Biochemist: The target is UPF0102 protein AUJ70_01275, from unclassified Candidatus Omnitrophota.

Target sequence: MTFARIDSGKRGENTAVSYLKKQGYKIIERNYKTKLGEIDIIADYKGCICFVEVRARNNQAFGLPEETILKKKQLQVSKAALAYIKRYKLEDKSCRFDVVSIKGVDSPDPEIKLIKNAFDLDSRYKY

Starting binder: SNFDMPMNFKHLEGYSGSLILSIYKIILEQSRGMKERARRLIRRLSPEERRKLREYLRAELEEYERKGEREYAEQVRELIRMAQ

All structures and effects on binding here are computed predictions, not measurements.

What does Y24I do, in the binder's first helix?

Structural biologist: It makes a far poorer predicted binder. The tyrosine lies against target L82 and E91 and hydrogen-bonds to E91. Isoleucine is shorter and has no hydroxyl, which may be why the variant cannot be placed reliably on the target. The starting design remains the current lead.

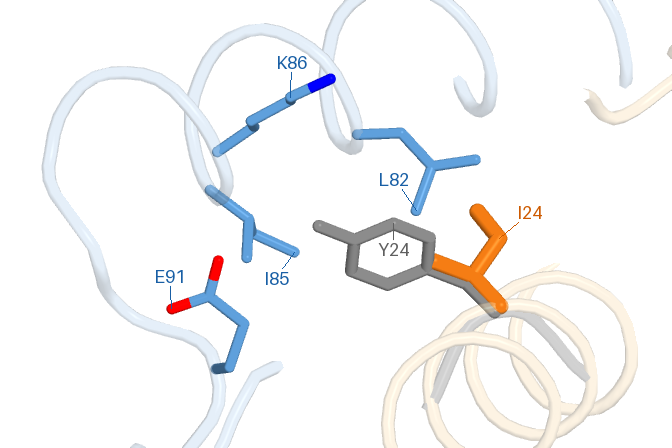
Y24I overlaid on the earlier pose near target L82, I85, K86 and E91, with the old side chain gray, the new one orange and target residues blue. These views use one predicted model apiece and draw its polar contacts as dashes; the description keeps to bonds found in a majority of the models.

Biochemist: What about its neighbor, K25R?

Structural biologist: The modelled interaction gets stronger. The lysine only grazes target E91 and K93, whereas arginine donates a hydrogen bond to the backbone of E91. Its longer reach and broad guanidinium group probably bring that carbonyl within range. This variant becomes the current lead.

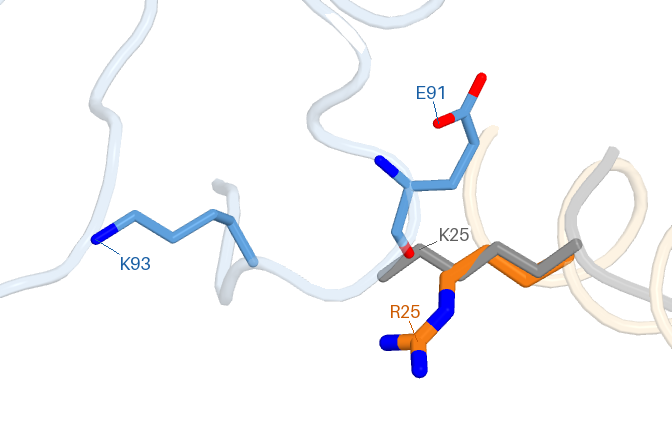
K25R beside target E91 and K93.

Biochemist: With R25 in the binder, how does Y24I fare?

Structural biologist: It is strongly disfavored by the calculation and is dropped. In this lead, the tyrosine still rests on target L82 and E91 but lacks the hydrogen bond. Replacing it leaves the docking uncertain even so, which suggests that the ring's packing matters in this setting.

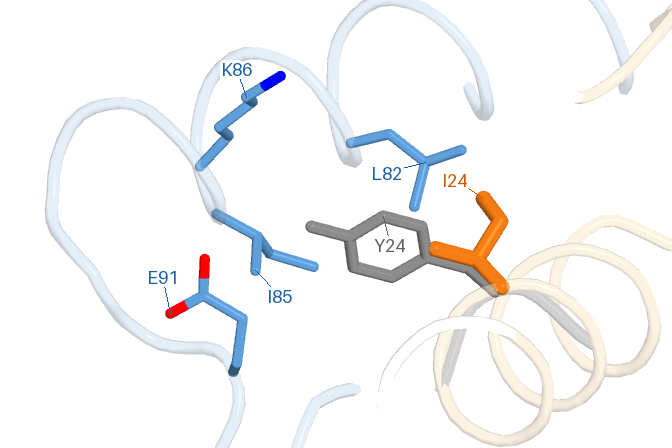
Y24I superimposed on the earlier pose, with target L82, I85, K86 and E91.

Biochemist: And F9I, in the loop before the binder's first helix?

Structural biologist: Predicted affinity is much lower, so F9 stays. Its ring contacts L75, K79 and L82 along one face of a target helix, and with isoleucine no dependable complex emerges. Both side chains are hydrophobic, but a smaller, branched one may be unable to span those helical turns.

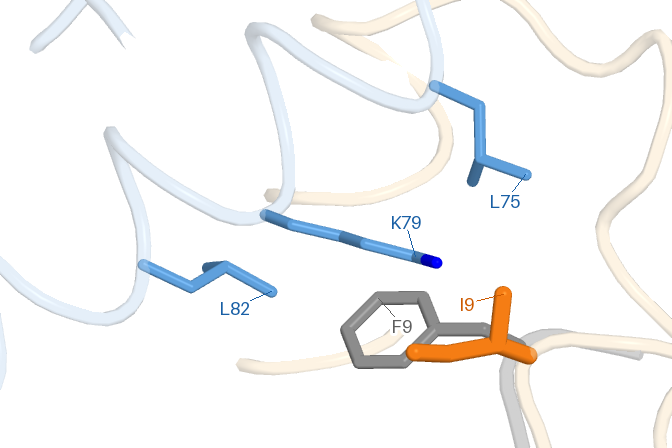
F9I on the earlier pose, next to target L75, K79 and L82.

Biochemist: How does the pair L12A/L21M do?

Structural biologist: It is predicted to be very damaging and is set aside. Binder L12, in the loop, only brushes target L75, while L21, in the first helix, nestles against target L82, C95 and F97. The variant has no clear binding arrangement. Flexible methionine may fill that hydrophobic patch less well, but the two swaps cannot be judged separately.

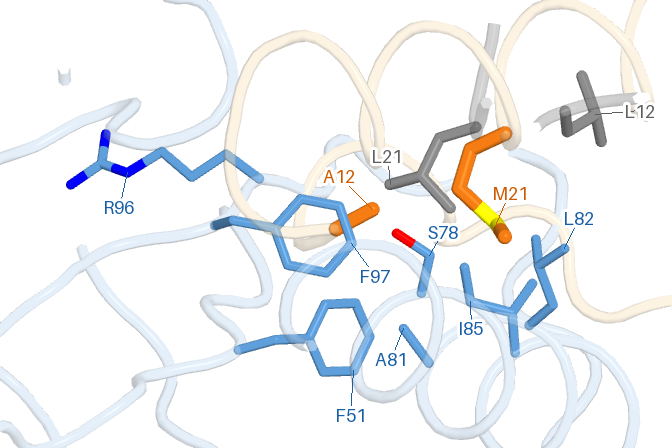
L12A/L21M on the earlier pose, with target residues including F51, L82, I85 and F97.

Biochemist: What happens with Y24I/E29S, both in the first helix?

Structural biologist: That is a better predicted binder, and it becomes the current lead. Binder I24 sits against target L82 and I85, a good match for an aliphatic side chain. Binder E29 had held a negative charge near target D92, whereas the neutral serine just skims target E91.

The binder also shifts. Its D4 gains packing and a salt bridge with target K86, and its M7 meets target L82. In exchange, hydrogen bonds from binder S16 and S18 to the backbone of target F119 are lost, as is one from binder G17 to target Q74.

Y24I alone fared badly in the same background, so E29S makes the difference, plausibly by relieving repulsion. Whether I24 is any better than tyrosine once S29 is present remains open.

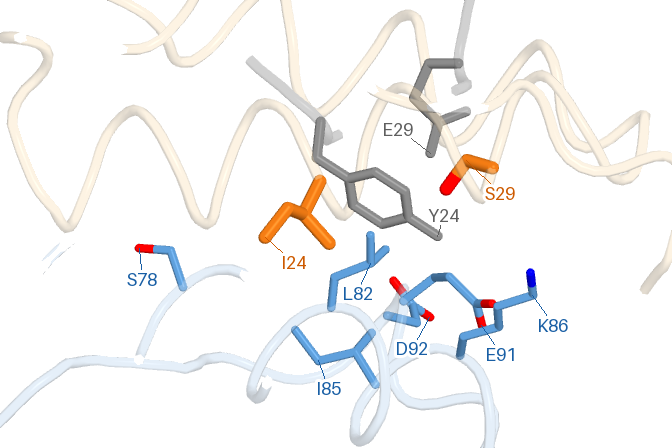
Y24I/E29S with target S78, L82, I85, K86, E91 and D92.

Biochemist: What does R25K do in this background?

Structural biologist: Predicted affinity is higher. Arginine contacts target E91 and hydrogen-bonds to the backbones of E91 and K93. Lysine keeps the E91 contact and the K93 bond, and adds packing against target I85. The slimmer side chain may suit the shifted pose, so the preference here seems to depend on context. The current lead now has K25 again, along with I24 and S29.

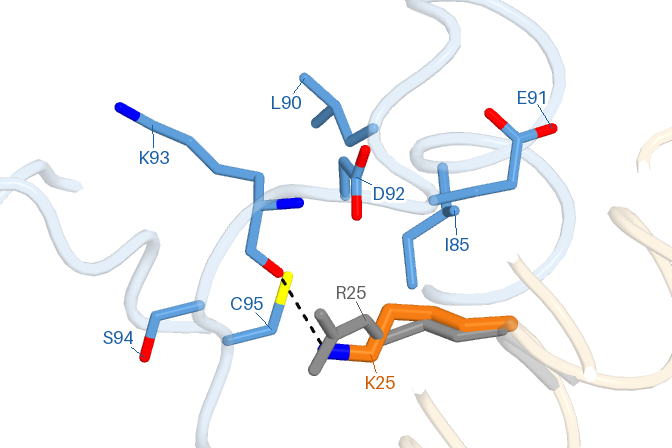
R25K among target I85, E91, K93 and their neighbors.

Biochemist: How about E13V, in the binder's loop?

Structural biologist: The modelled interaction gets much weaker, and E13 is retained. The glutamate leans on target L75, and with valine the binder's placement becomes unreliable. Valine could also pack against a leucine, so the contacts do not explain this result.

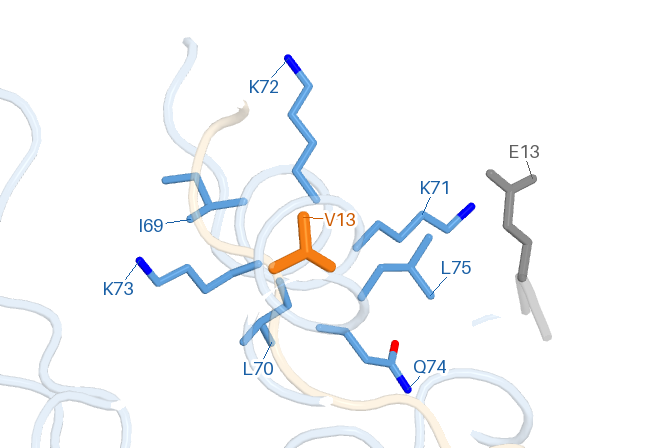
E13V on the earlier pose, alongside target residues I69 through L75.

Biochemist: Moving to the binder's second helix, what does R37A do?

Structural biologist: The calculation heavily disfavors it, so the lead is unchanged. The arginine lies against target E91 and D92 and forms salt bridges with both. Alanine has neither the charge nor the reach for this acidic loop, a likely reason that no convincing complex forms in the prediction.

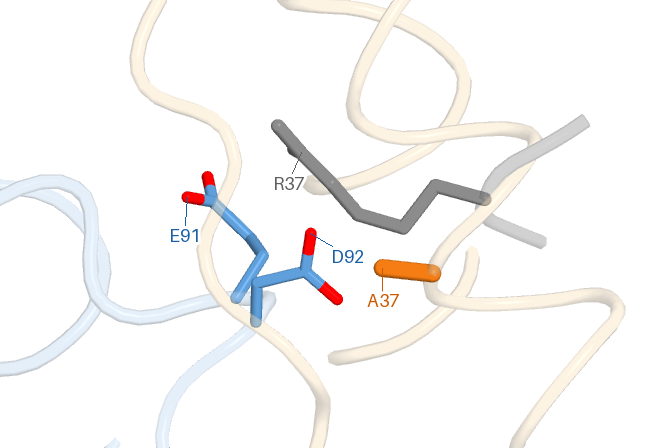
R37A on the earlier pose, facing target E91 and D92.

Biochemist: And F9N/L21F together?

Structural biologist: This is a much poorer predicted binder, and neither swap is kept. In the current lead, binder F9 covers target S78, K79 and L82, while binder L21 fits against the target's strand residues F51, C95, R96 and F97. Asparagine gives up hydrophobic surface, and phenylalanine could crowd the strands. Either or both might account for the variant's ill-defined position.

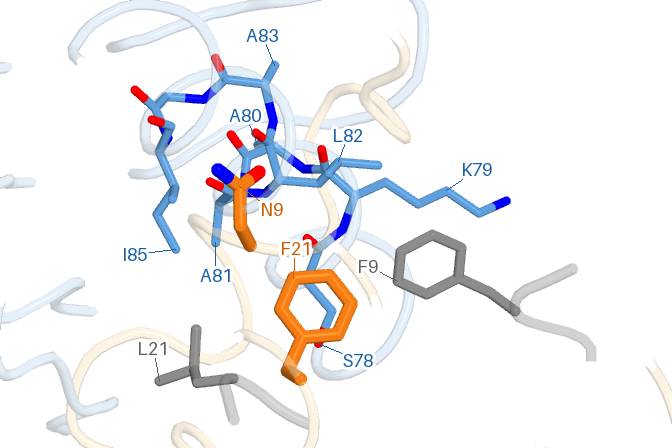
F9N/L21F on the earlier pose, beside target residues S78 through I85.

Biochemist: What is the call on R37Y?

Structural biologist: Predicted affinity is far lower, and the arginine stays. Tyrosine is large and can hydrogen-bond, but it cannot replace the salt bridges to target E91 and D92. The binding mode is left unresolved, which suggests that bulk alone is not enough here.

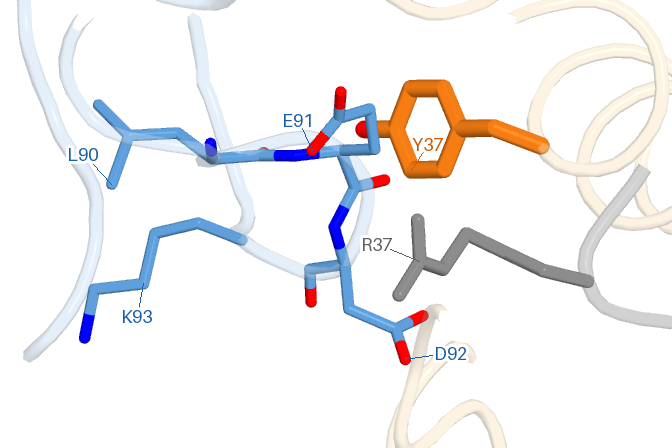
R37Y on the earlier pose, with target L90, E91, D92 and K93.

Biochemist: How does G14S/L28M compare with the current lead?

Structural biologist: The modelled interaction is much weaker, so the pair is discarded. Binder G14, in the loop, has no consistent target contact, while L28, in the first helix, sits among target L82, I85, K86 and E91. The variant finds no trustworthy fit. Methionine might disturb that packing, or serine might restrict a loop shape that glycine allows; this variant cannot distinguish the two.

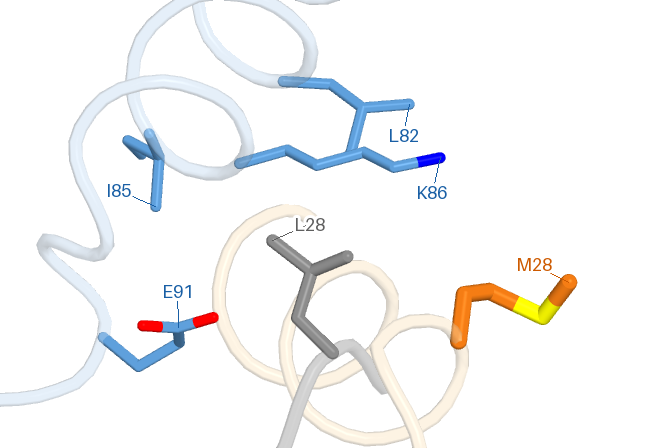
The L28M swap on the earlier pose, amid target L82, I85, K86 and E91.

Biochemist: What about R37I?

Structural biologist: It is predicted to be severely damaging and is not carried forward. Isoleucine puts a short, nonpolar group where arginine paired with target E91 and D92, and the docking becomes doubtful. Alanine, tyrosine and isoleucine differ widely in shape, so the missing positive charge is the simplest shared explanation.

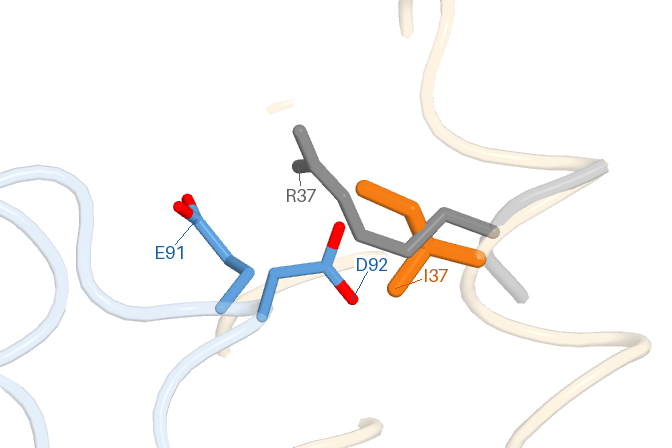
R37I on the earlier pose, opposite target E91 and D92.

Biochemist: Back in the first helix, how does I24W fare?

Structural biologist: It gives a far poorer predicted binder, and I24 remains. Isoleucine rests against target L82 in the current lead, while the tryptophan variant has no secure placement. Tyrosine suited this position before the binder shifted, so rings are not excluded in general. The larger indole may simply be too bulky for the present arrangement.

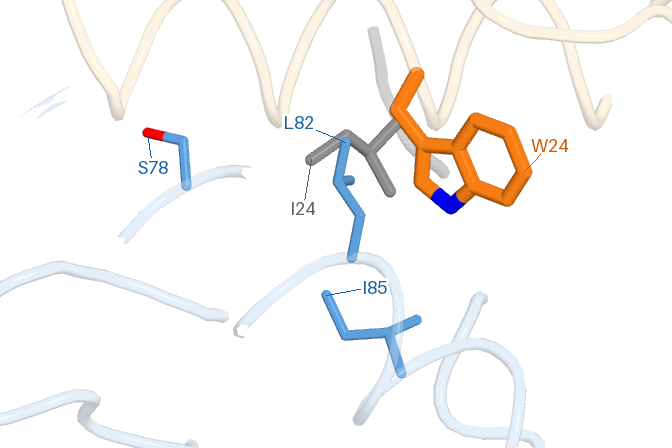
I24W near target S78, L82 and I85.

Biochemist: And F9R, in the loop?

Structural biologist: That swap is sharply disfavored by the calculation, so the lead holds. It trades the ring lying on target S78, K79 and L82 for a flexible, charged chain, and the complex becomes poorly defined. Lost aromatic packing would fit the other swaps here, and a positive charge near target K79 could add to the cost.

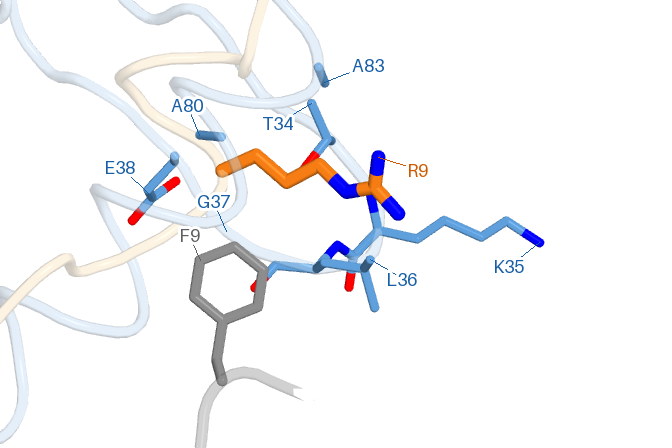
F9R on the earlier pose, with target T34 through E38, A80 and A83.

Biochemist: What does L28H/R40Y do, with one swap in each of the first two helices?

Structural biologist: Predicted affinity falls steeply, and both swaps are dropped. Histidine is more polar than binder L28, which contacts target L82, I85, K86 and E91. Tyrosine cannot make the salt bridge that binder R40 forms with target D92. No reliable arrangement emerges, but with packing and charge changed together, neither swap can be singled out.

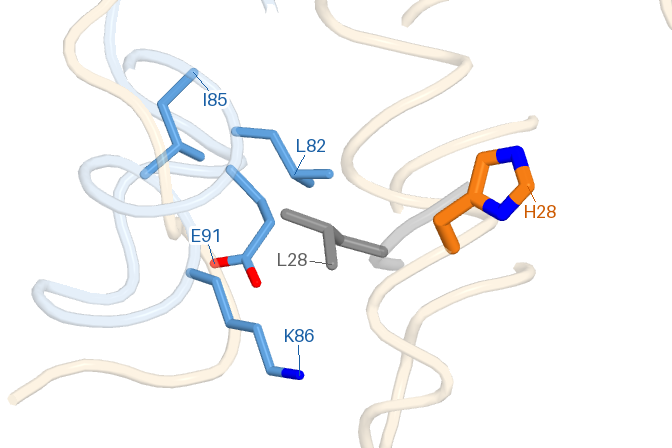
The L28H swap on the earlier pose, by target L82, I85, K86 and E91.

Biochemist: How about F9W/G17W?

Structural biologist: The modelled interaction gets far weaker, leaving the current lead in place. Binder G17, at the start of the first helix, comes close enough for its backbone to hydrogen-bond with target F119 and D120. Tryptophan could block that approach, and at binder position 9 it may fit target S78, K79 and L82 less neatly than phenylalanine. The variant's placement is uncertain, and either swap could be responsible.

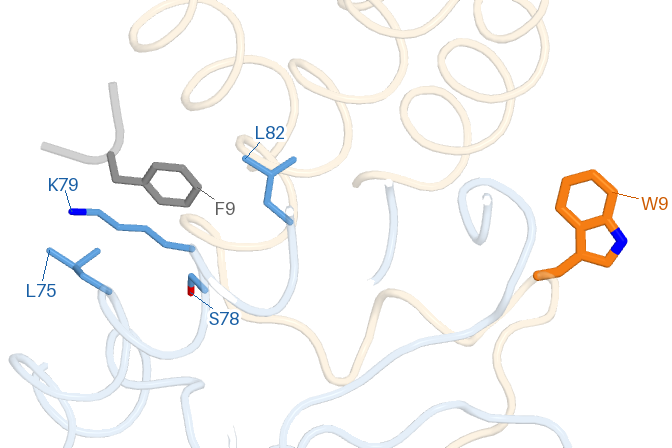
The F9W swap on the earlier pose, against target L75, S78, K79 and L82.

Biochemist: What does D4F do, near the binder's N-terminus?

Structural biologist: It is predicted to be advantageous and joins the current lead. Aspartate forms a salt bridge with target K86, whereas phenylalanine packs against that lysine, presumably along its hydrocarbon stretch. An exposed salt bridge often contributes little, so covering nonpolar surface may be the better trade. Binder R32 also gains contact with target E91, although it comes near the like charge of target K89.

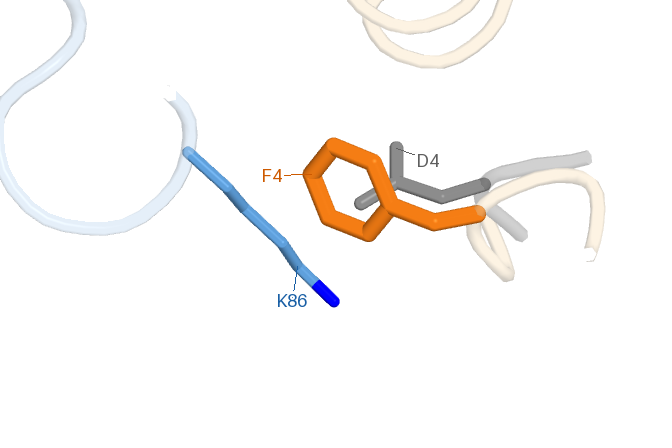
D4F beside target K86.

Biochemist: Which design ranks best overall?

Structural biologist: The one carrying D4F/Y24I/E29S, a far better predicted binder than the start, with a confidently modelled interface.

Its sequence is: SNFFMPMNFKHLEGYSGSLILSIIKIILSQSRGMKERARRLIRRLSPEERRKLREYLRAELEEYERKGEREYAEQVRELIRMAQ

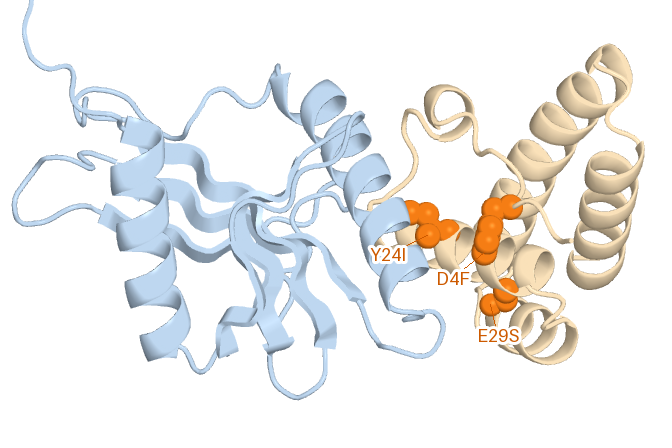
The whole final complex, with the target pale blue, the binder pale orange and the side chains changed by D4F/Y24I/E29S as orange spheres.

Biochemist: So what does this target want from a binder?

Structural biologist: The predictions favor hydrophobic cover for the target helix around L82, I85 and K86, supplied by binder F4, M7, F9, I24 and L28, with binder L21 against the neighboring strands. Phenylalanine is preferred at position 9 over the smaller or charged replacements tested alone. Leucine looks suitable at 21 and 28, though those positions change only in paired swaps.

At the target's acidic E91 and D92 loop, they favor positive side chains, most clearly binder R37, with R32 and R40 adding salt bridges. Neutral serine is preferred to glutamate at binder position 29, at least alongside I24, and in that setting lysine at 25 is preferred to arginine. Binder G17 and S18 hold another edge through hydrogen bonds to the target's F119 and D120 loop, where a small residue at 17 probably helps.

The swaps to avoid in the binder are uncharged residues at 37, loss of the ring at 9, tryptophan at 24 and valine at 13. Isoleucine at 24 is favored only in company with E29S, so positions 24, 25 and 29 are best judged together.